Q: How can a small protein grip a site where leucines and aromatic rings lie among charged side chains? The target is a DUF4376 domain-containing protein from Pseudomonas.

Target: MKVFYNTDTKGFYNSVVHAEIPKDSVEVSQAEYEALLGGLSLGKLITLRSNGKLQLSEQPAKERDWPSEIALARYSHEVSGITAQGLEILTDRDTQGKLTASALRAQRNNDYSVDWKMADGTFVNLAAGEILSVAEAVDDYVQACYSREKALLSILAKGDFDARMLLEGWPDTTQMNPTNTQTYNP

Starting minibinder: SFAKYAPFVKSPEDAETAKMFLRNLADIAKAIKKNAGSKNAKELQELYDLRKLVFDHFKESLVRQ

Backbone model:
């Protein structure tokens, strides 16, 4: 099996996997291939030397601003969507705003309904009670995302923060009942 | 899925490395389907499993740094 690296595509090509190998690709030995993959797995970079040989190099030191990274993780979860009562609901900021507007109308008019576009692109007619239930589920979910951010900022301030905490403890995206708090973990 | 690691991708270089791994895994998976039941199927699966392991280590490196 022959292995190639292409500096323009920044990819490995294998004669068993790929029918075509890009022009100007560099053949690498099995030992070089394993070393290059190992380096990539540690966050190193592949660069081409002036002599045509590939080498591993360190990346520049990264600055870590944990409050900003915690906020970014919260935002990513906040806008990721939820399942509420079997409905796949978008939770992007525009949808949150539209849901609030519809909920205000539903509060004043029990006969109000709206054709709501689901995450999969289908339309579902939501009656006033369903609009209010979905709006409450979305708000509870968004608040739970912010509660996790607050908890992580508190852990950070105590010096107990570990970056792996950003991969867990976020609220469950399946929302069954607004009064159910069992999915929240500080 | 790789989406949960998105907040840890702090440089364009890390983004390119992630794209390389995802593309390579997709290419190997496609080759596995194309060669189902053939003599090469085991070799392709071993290649996929190794590449996935290396990618898992890369994902850990994003979190640690």

A: It must cover greasy surface without burying unpaired polar groups. All structures and outcomes here are computed, not measured.

Q: Does the binder edit Met20→Asn weaken binding?

A: Yes, it is predicted to, so the start remains the working design. Methionine in helix 2 only grazes the target's Lys10, Gly11, Phe12 and Leu40. Asparagine hydrogen-bonds to that lysine's backbone, but the binder shifts and gives up contacts around helix 1.

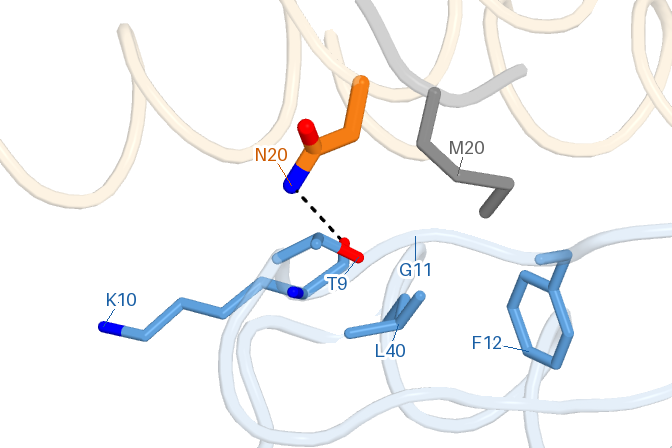
Met20→Asn near target Lys10, Gly11 and Phe12, with the old side chain gray, the new orange and the target blue. The close-ups each come from a single predicted structure, whose polar contacts are dashed; the text counts only contacts that most of the models share.

Q: Does Ser1→Asp + Asp27→Val help or hurt?

A: It hurts predicted binding. Position 1 has no lasting contact either way. Valine rests against the target's Val17 and His18 but cannot replace aspartate's hydrogen bond to that histidine, a plausible cost.

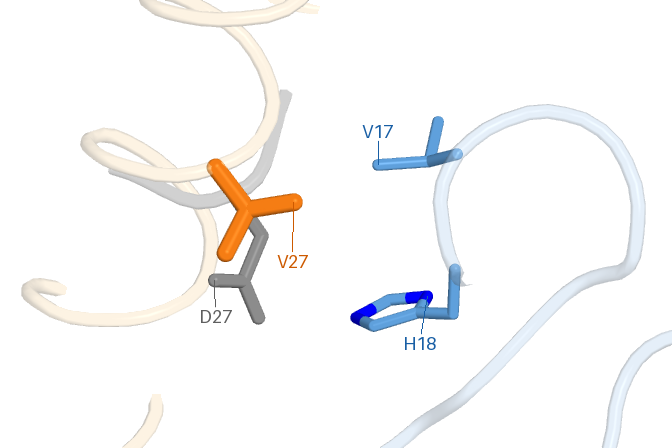
Asp27→Val beside target Val17 and His18.

Q: Is Lys10→Asn expected to keep, gain or lose binding?

A: Likely to gain, by a lot, and it becomes the working design. This loop residue gives up a salt bridge to the target's Glu69. The binder resettles, bringing its Pro7, Arg23 and Leu50 to the target's Ser76, Thr9 backbone and Tyr33, respectively. The shorter, neutral side chain may permit a better overall fit.

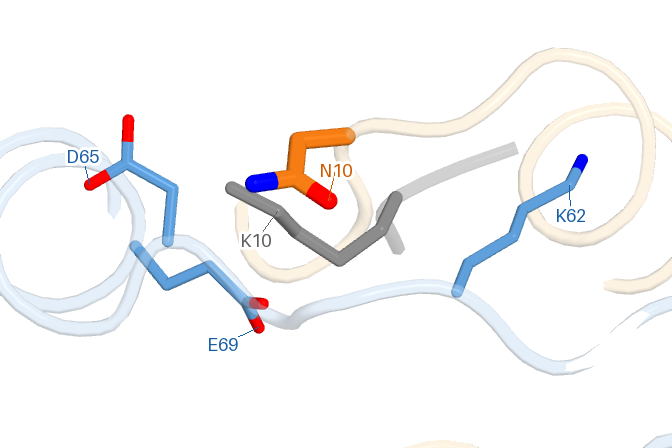
Lys10→Asn near target Lys62, Asp65 and Glu69.

Q: Tell me plainly whether Met20→Glu + Ser61→Thr helps or harms.

A: It harms predicted binding badly. Position 20 trades packing against the target's Phe12 for a bond to its backbone, while threonine in helix 3 nearly loses serine's contact with target Ser41. Burying a charge or adding a branch could be responsible.

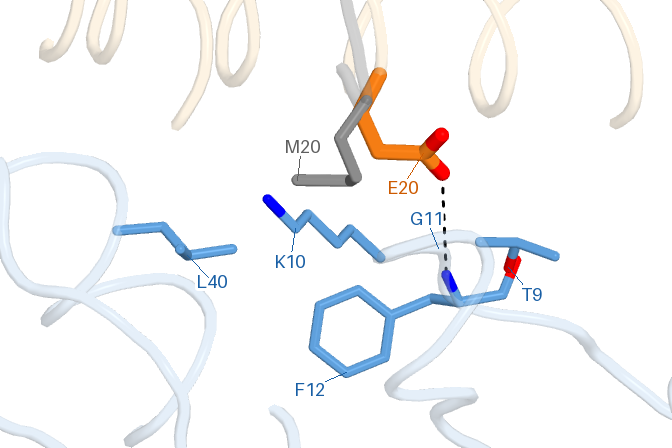
Met20→Glu near target Lys10, Gly11 and Phe12.

Q: Is Glu60→Gln + Val63→Gly predicted to bind more strongly?

A: No, it appears comparable and is not kept. Glutamine swaps a salt bridge with target Arg164 for a hydrogen bond to target Ser41. Glycine loses valine's packing against target Ala163, Arg164 and Leu167, so those contacts seem dispensable or compensated.

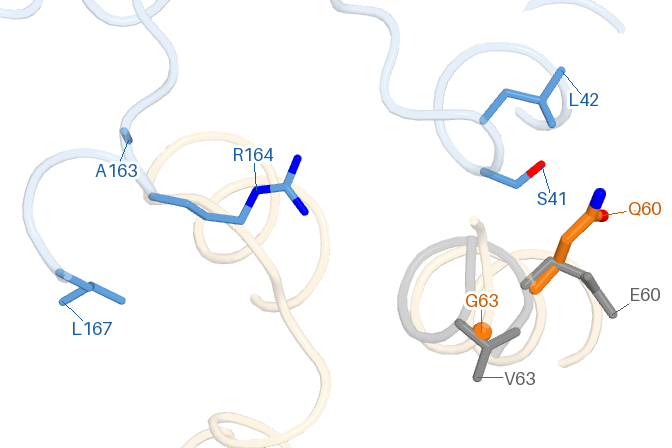
Glu60→Gln + Val63→Gly near target Ser41, Ala163, Arg164 and Leu167.

Q: Does Asp14→Leu + Val63→Asp weaken binding?

A: Yes, severely, in the prediction. No reliable pose emerges, so the new contacts are unknown. Leucine cannot make Asp14's hydrogen bond to target Gln59, and Asp63 puts charge where valine met target Leu167. Either might matter.

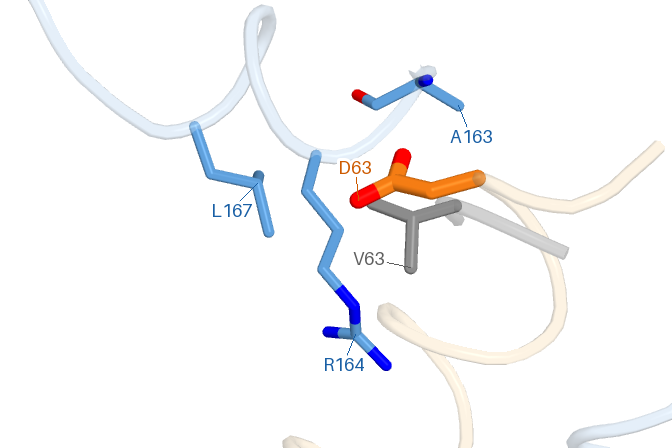
Val63→Asp, laid onto the earlier pose, near target Ala163, Arg164 and Leu167.

Q: Does Ser61→Asn help or hurt?

A: It is predicted to hurt greatly. Serine simply nestles against the target's Ser41, whereas asparagine hydrogen-bonds to it and reaches neighboring Leu42. The binder shifts, and its Pro7 and Glu13 lose packing, suggesting little room for a larger residue.

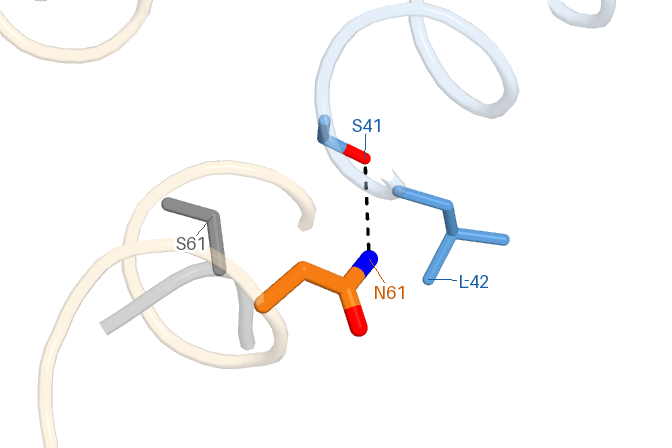
Ser61→Asn beside target Ser41 and Leu42, with the old binder laid onto the new pose.

Q: Should Leu47→Asp + His57→Phe keep, gain or lose binding?

A: Likely to lose. Leu47 only brushes the target, while aspartate bonds to target Tyr33. Phenylalanine, however, lacks histidine's ring nitrogens and loses its hydrogen bond and packing with target Leu37. The pose also moves, leaving the blame uncertain.

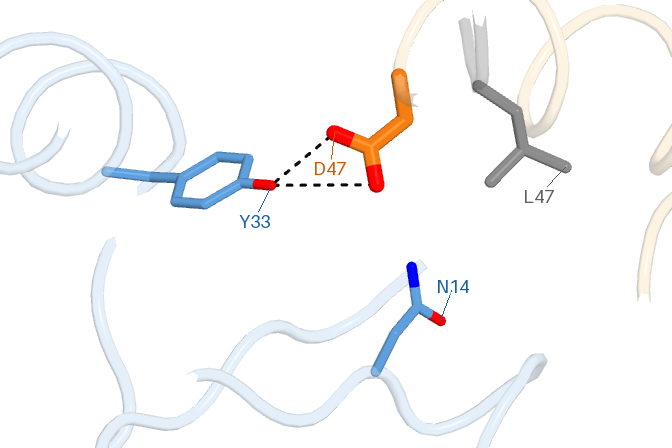
Leu47→Asp near target Asn14 and Tyr33, with the old binder laid onto the new pose.

Q: Plainly, does Phe8→Gln + Val54→Pro help or harm?

A: It harms modelled binding greatly. Phe8 lies against the target's Ala73, Leu166 and Leu167, a nonpolar patch that glutamine hardly engages. Position 54 goes from skimming target Tyr33 to meeting target Leu37, but proline may distort helix 3.

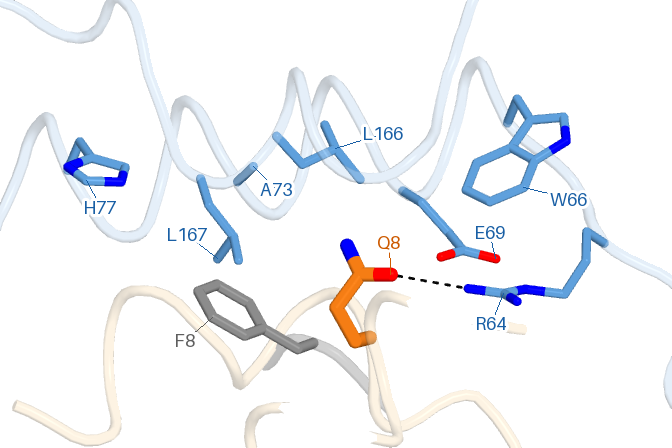
Phe8→Gln near target Glu69, Ala73, Leu166 and Leu167.

Q: Is Lys59→Ile predicted to bind more strongly?

A: No, it appears comparable, so lysine stays. Isoleucine settles against the target's Arg164 and Leu167, where lysine makes scant contact. The binder's Val63 loses that leucine, so one contact may simply replace another.

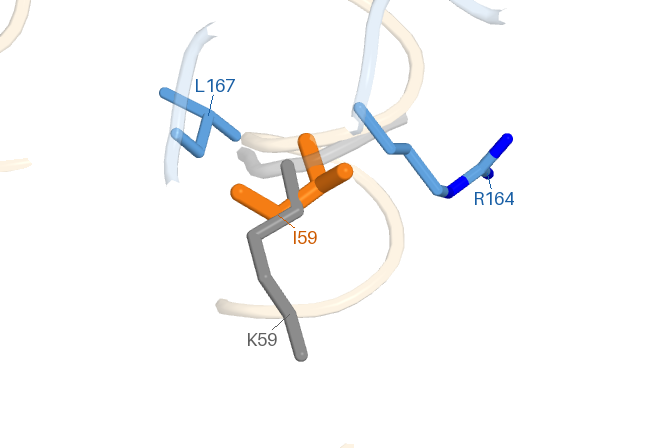
Lys59→Ile beside target Arg164 and Leu167.

Q: Does Lys4→Glu + Val63→Ala weaken binding?

A: No, predicted binding looks unaffected, and the working design stands. Lys4's backbone bond to target Ser76 and Val63's packing disappear, and neither replacement holds a steady contact. New contacts with target Gln59 and Ser41 may compensate.

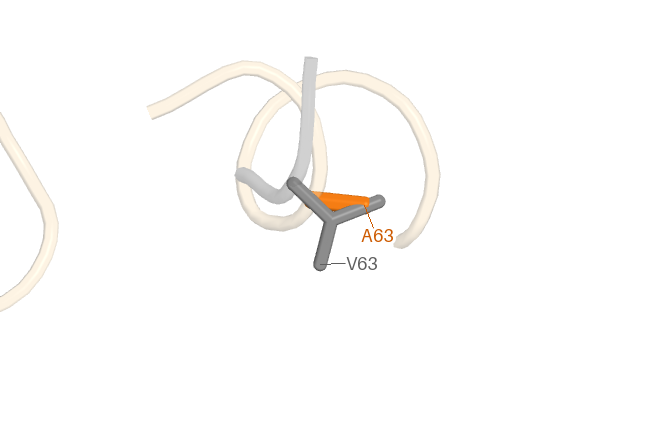
Val63→Ala, with the old binder laid onto the new pose and no target residue close enough to draw.

Q: Does Lys4→Thr + Tyr5→Arg help or hurt?

A: It hurts computed binding. Helix 1 loses that bond to target Ser76 and tyrosine's light touch on target Leu167. Neither new residue engages, and the shifted pose pulls binder Pro7 off the same serine, which may contribute.

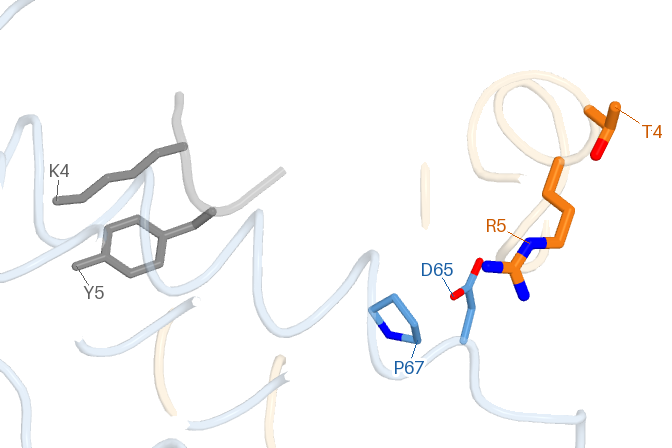
Lys4→Thr + Tyr5→Arg near target Asp65 and Pro67, with the old binder laid onto the new pose.

Q: Is Phe8→Tyr + Asn24→Glu expected to keep, gain or lose binding?

A: Likely to gain, and both edits join Asn10 in the working design. Tyrosine preserves the ring's packing and adds a hydrogen bond to the backbone of target Leu166. Glutamate, longer than the loosely engaged asparagine, lies against target Phe12 and bonds to target Tyr33. This step cannot separate their contributions.

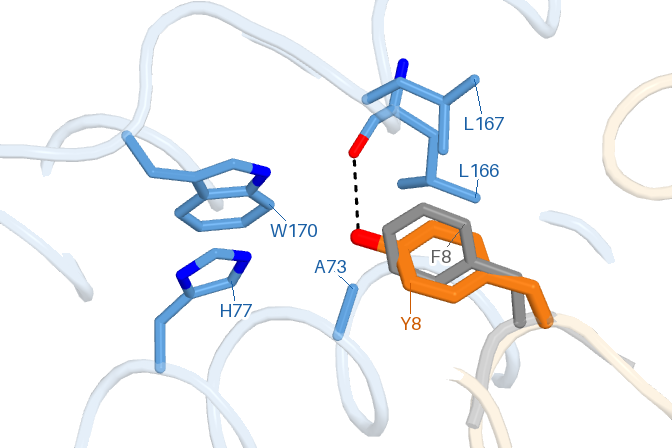
Phe8→Tyr among target Ala73, His77, Leu166, Leu167 and Trp170.

Q: Tell me whether Arg51→Gln + Val54→Phe helps or harms.

A: It harms predicted binding sharply. Neither residue at 51 has a stable contact. Phenylalanine presses on the target's Tyr33 and Leu37, which valine only skims, while binder Glu24 and Leu53 lose their hold on that tyrosine. The ring may crowd them out.

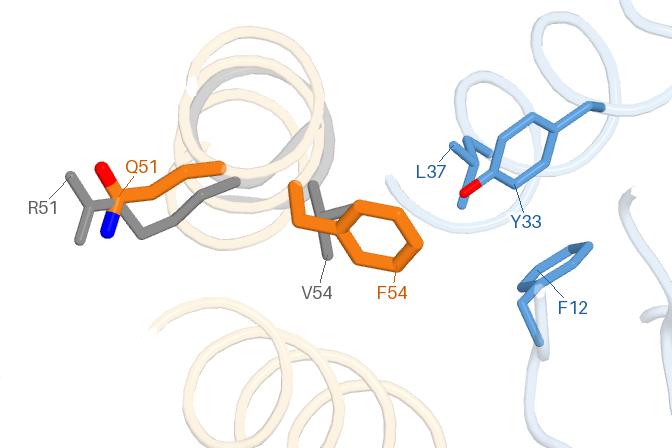
Arg51→Gln + Val54→Phe near target Phe12, Tyr33 and Leu37.

Q: Is Asp27→Trp + Arg64→His predicted to bind more strongly?

A: No, it appears to bind more weakly. Histidine keeps arginine's packing, bonds to the backbone of target Leu42 and removes a like charge near target Lys62. Tryptophan covers target Tyr13 and His18 but forfeits aspartate's hydrogen bond to the latter, perhaps the costlier change.

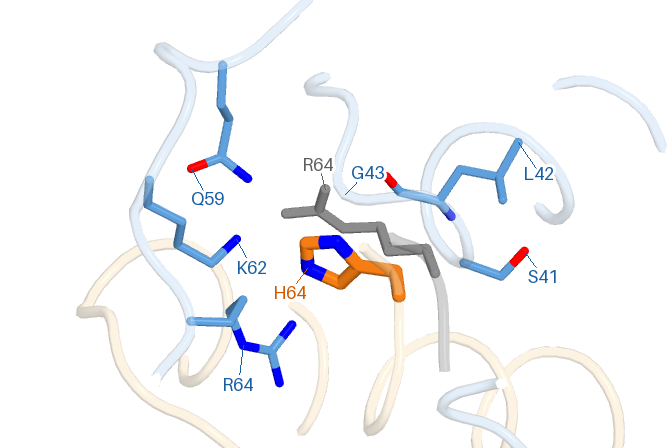
Binder Arg64→His near target Leu42, Gly43, Lys62 and Arg64.

Q: Which design comes out best?

A: Lys10→Asn + Phe8→Tyr + Asn24→Glu, predicted to bind far better than the start, with a confidently modelled interface.

Final sequence: SFAKYAPYVNSPEDAETAKMFLRELADIAKAIKKNAGSKNAKELQELYDLRKLVFDHFKESLVRQ

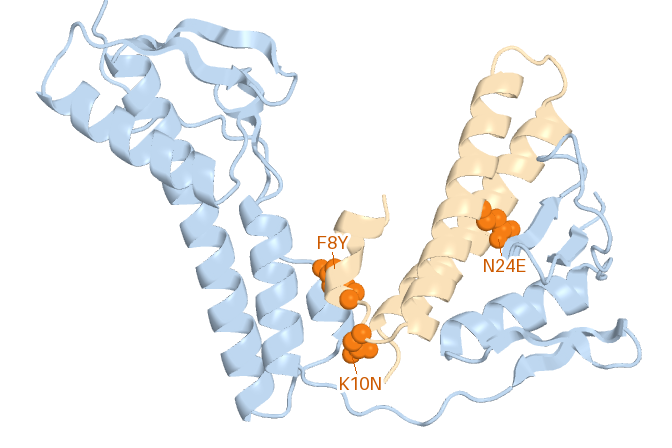
The final complex, with the target pale blue, the binder pale orange and the changed side chains as orange spheres.

Q: What does this target want from a binder?

A: The predictions favor asparagine over lysine at binder position 10, the only gain traced to one edit; in the final model it hydrogen-bonds to target Glu69. As a pair, they favor Tyr8, a ring with a hydroxyl for the patch around target Leu166, and Glu24, an acceptor that reaches target Tyr33.

They also favor keeping Asp14 and Asp27 as partners for target Gln59 and His18, and His57 against target Leu37, although that evidence comes from paired edits. Binder position 20 fares best with methionine, 54 with valine and 61 with small serine, while Val63 seems able to shrink.

They disfavor polar replacements at 20, larger residues at 61 and, less certainly, glutamine at 8 and proline or a bulky ring at 54. A new hydrogen bond is no guarantee of better predicted binding when established contacts are lost elsewhere.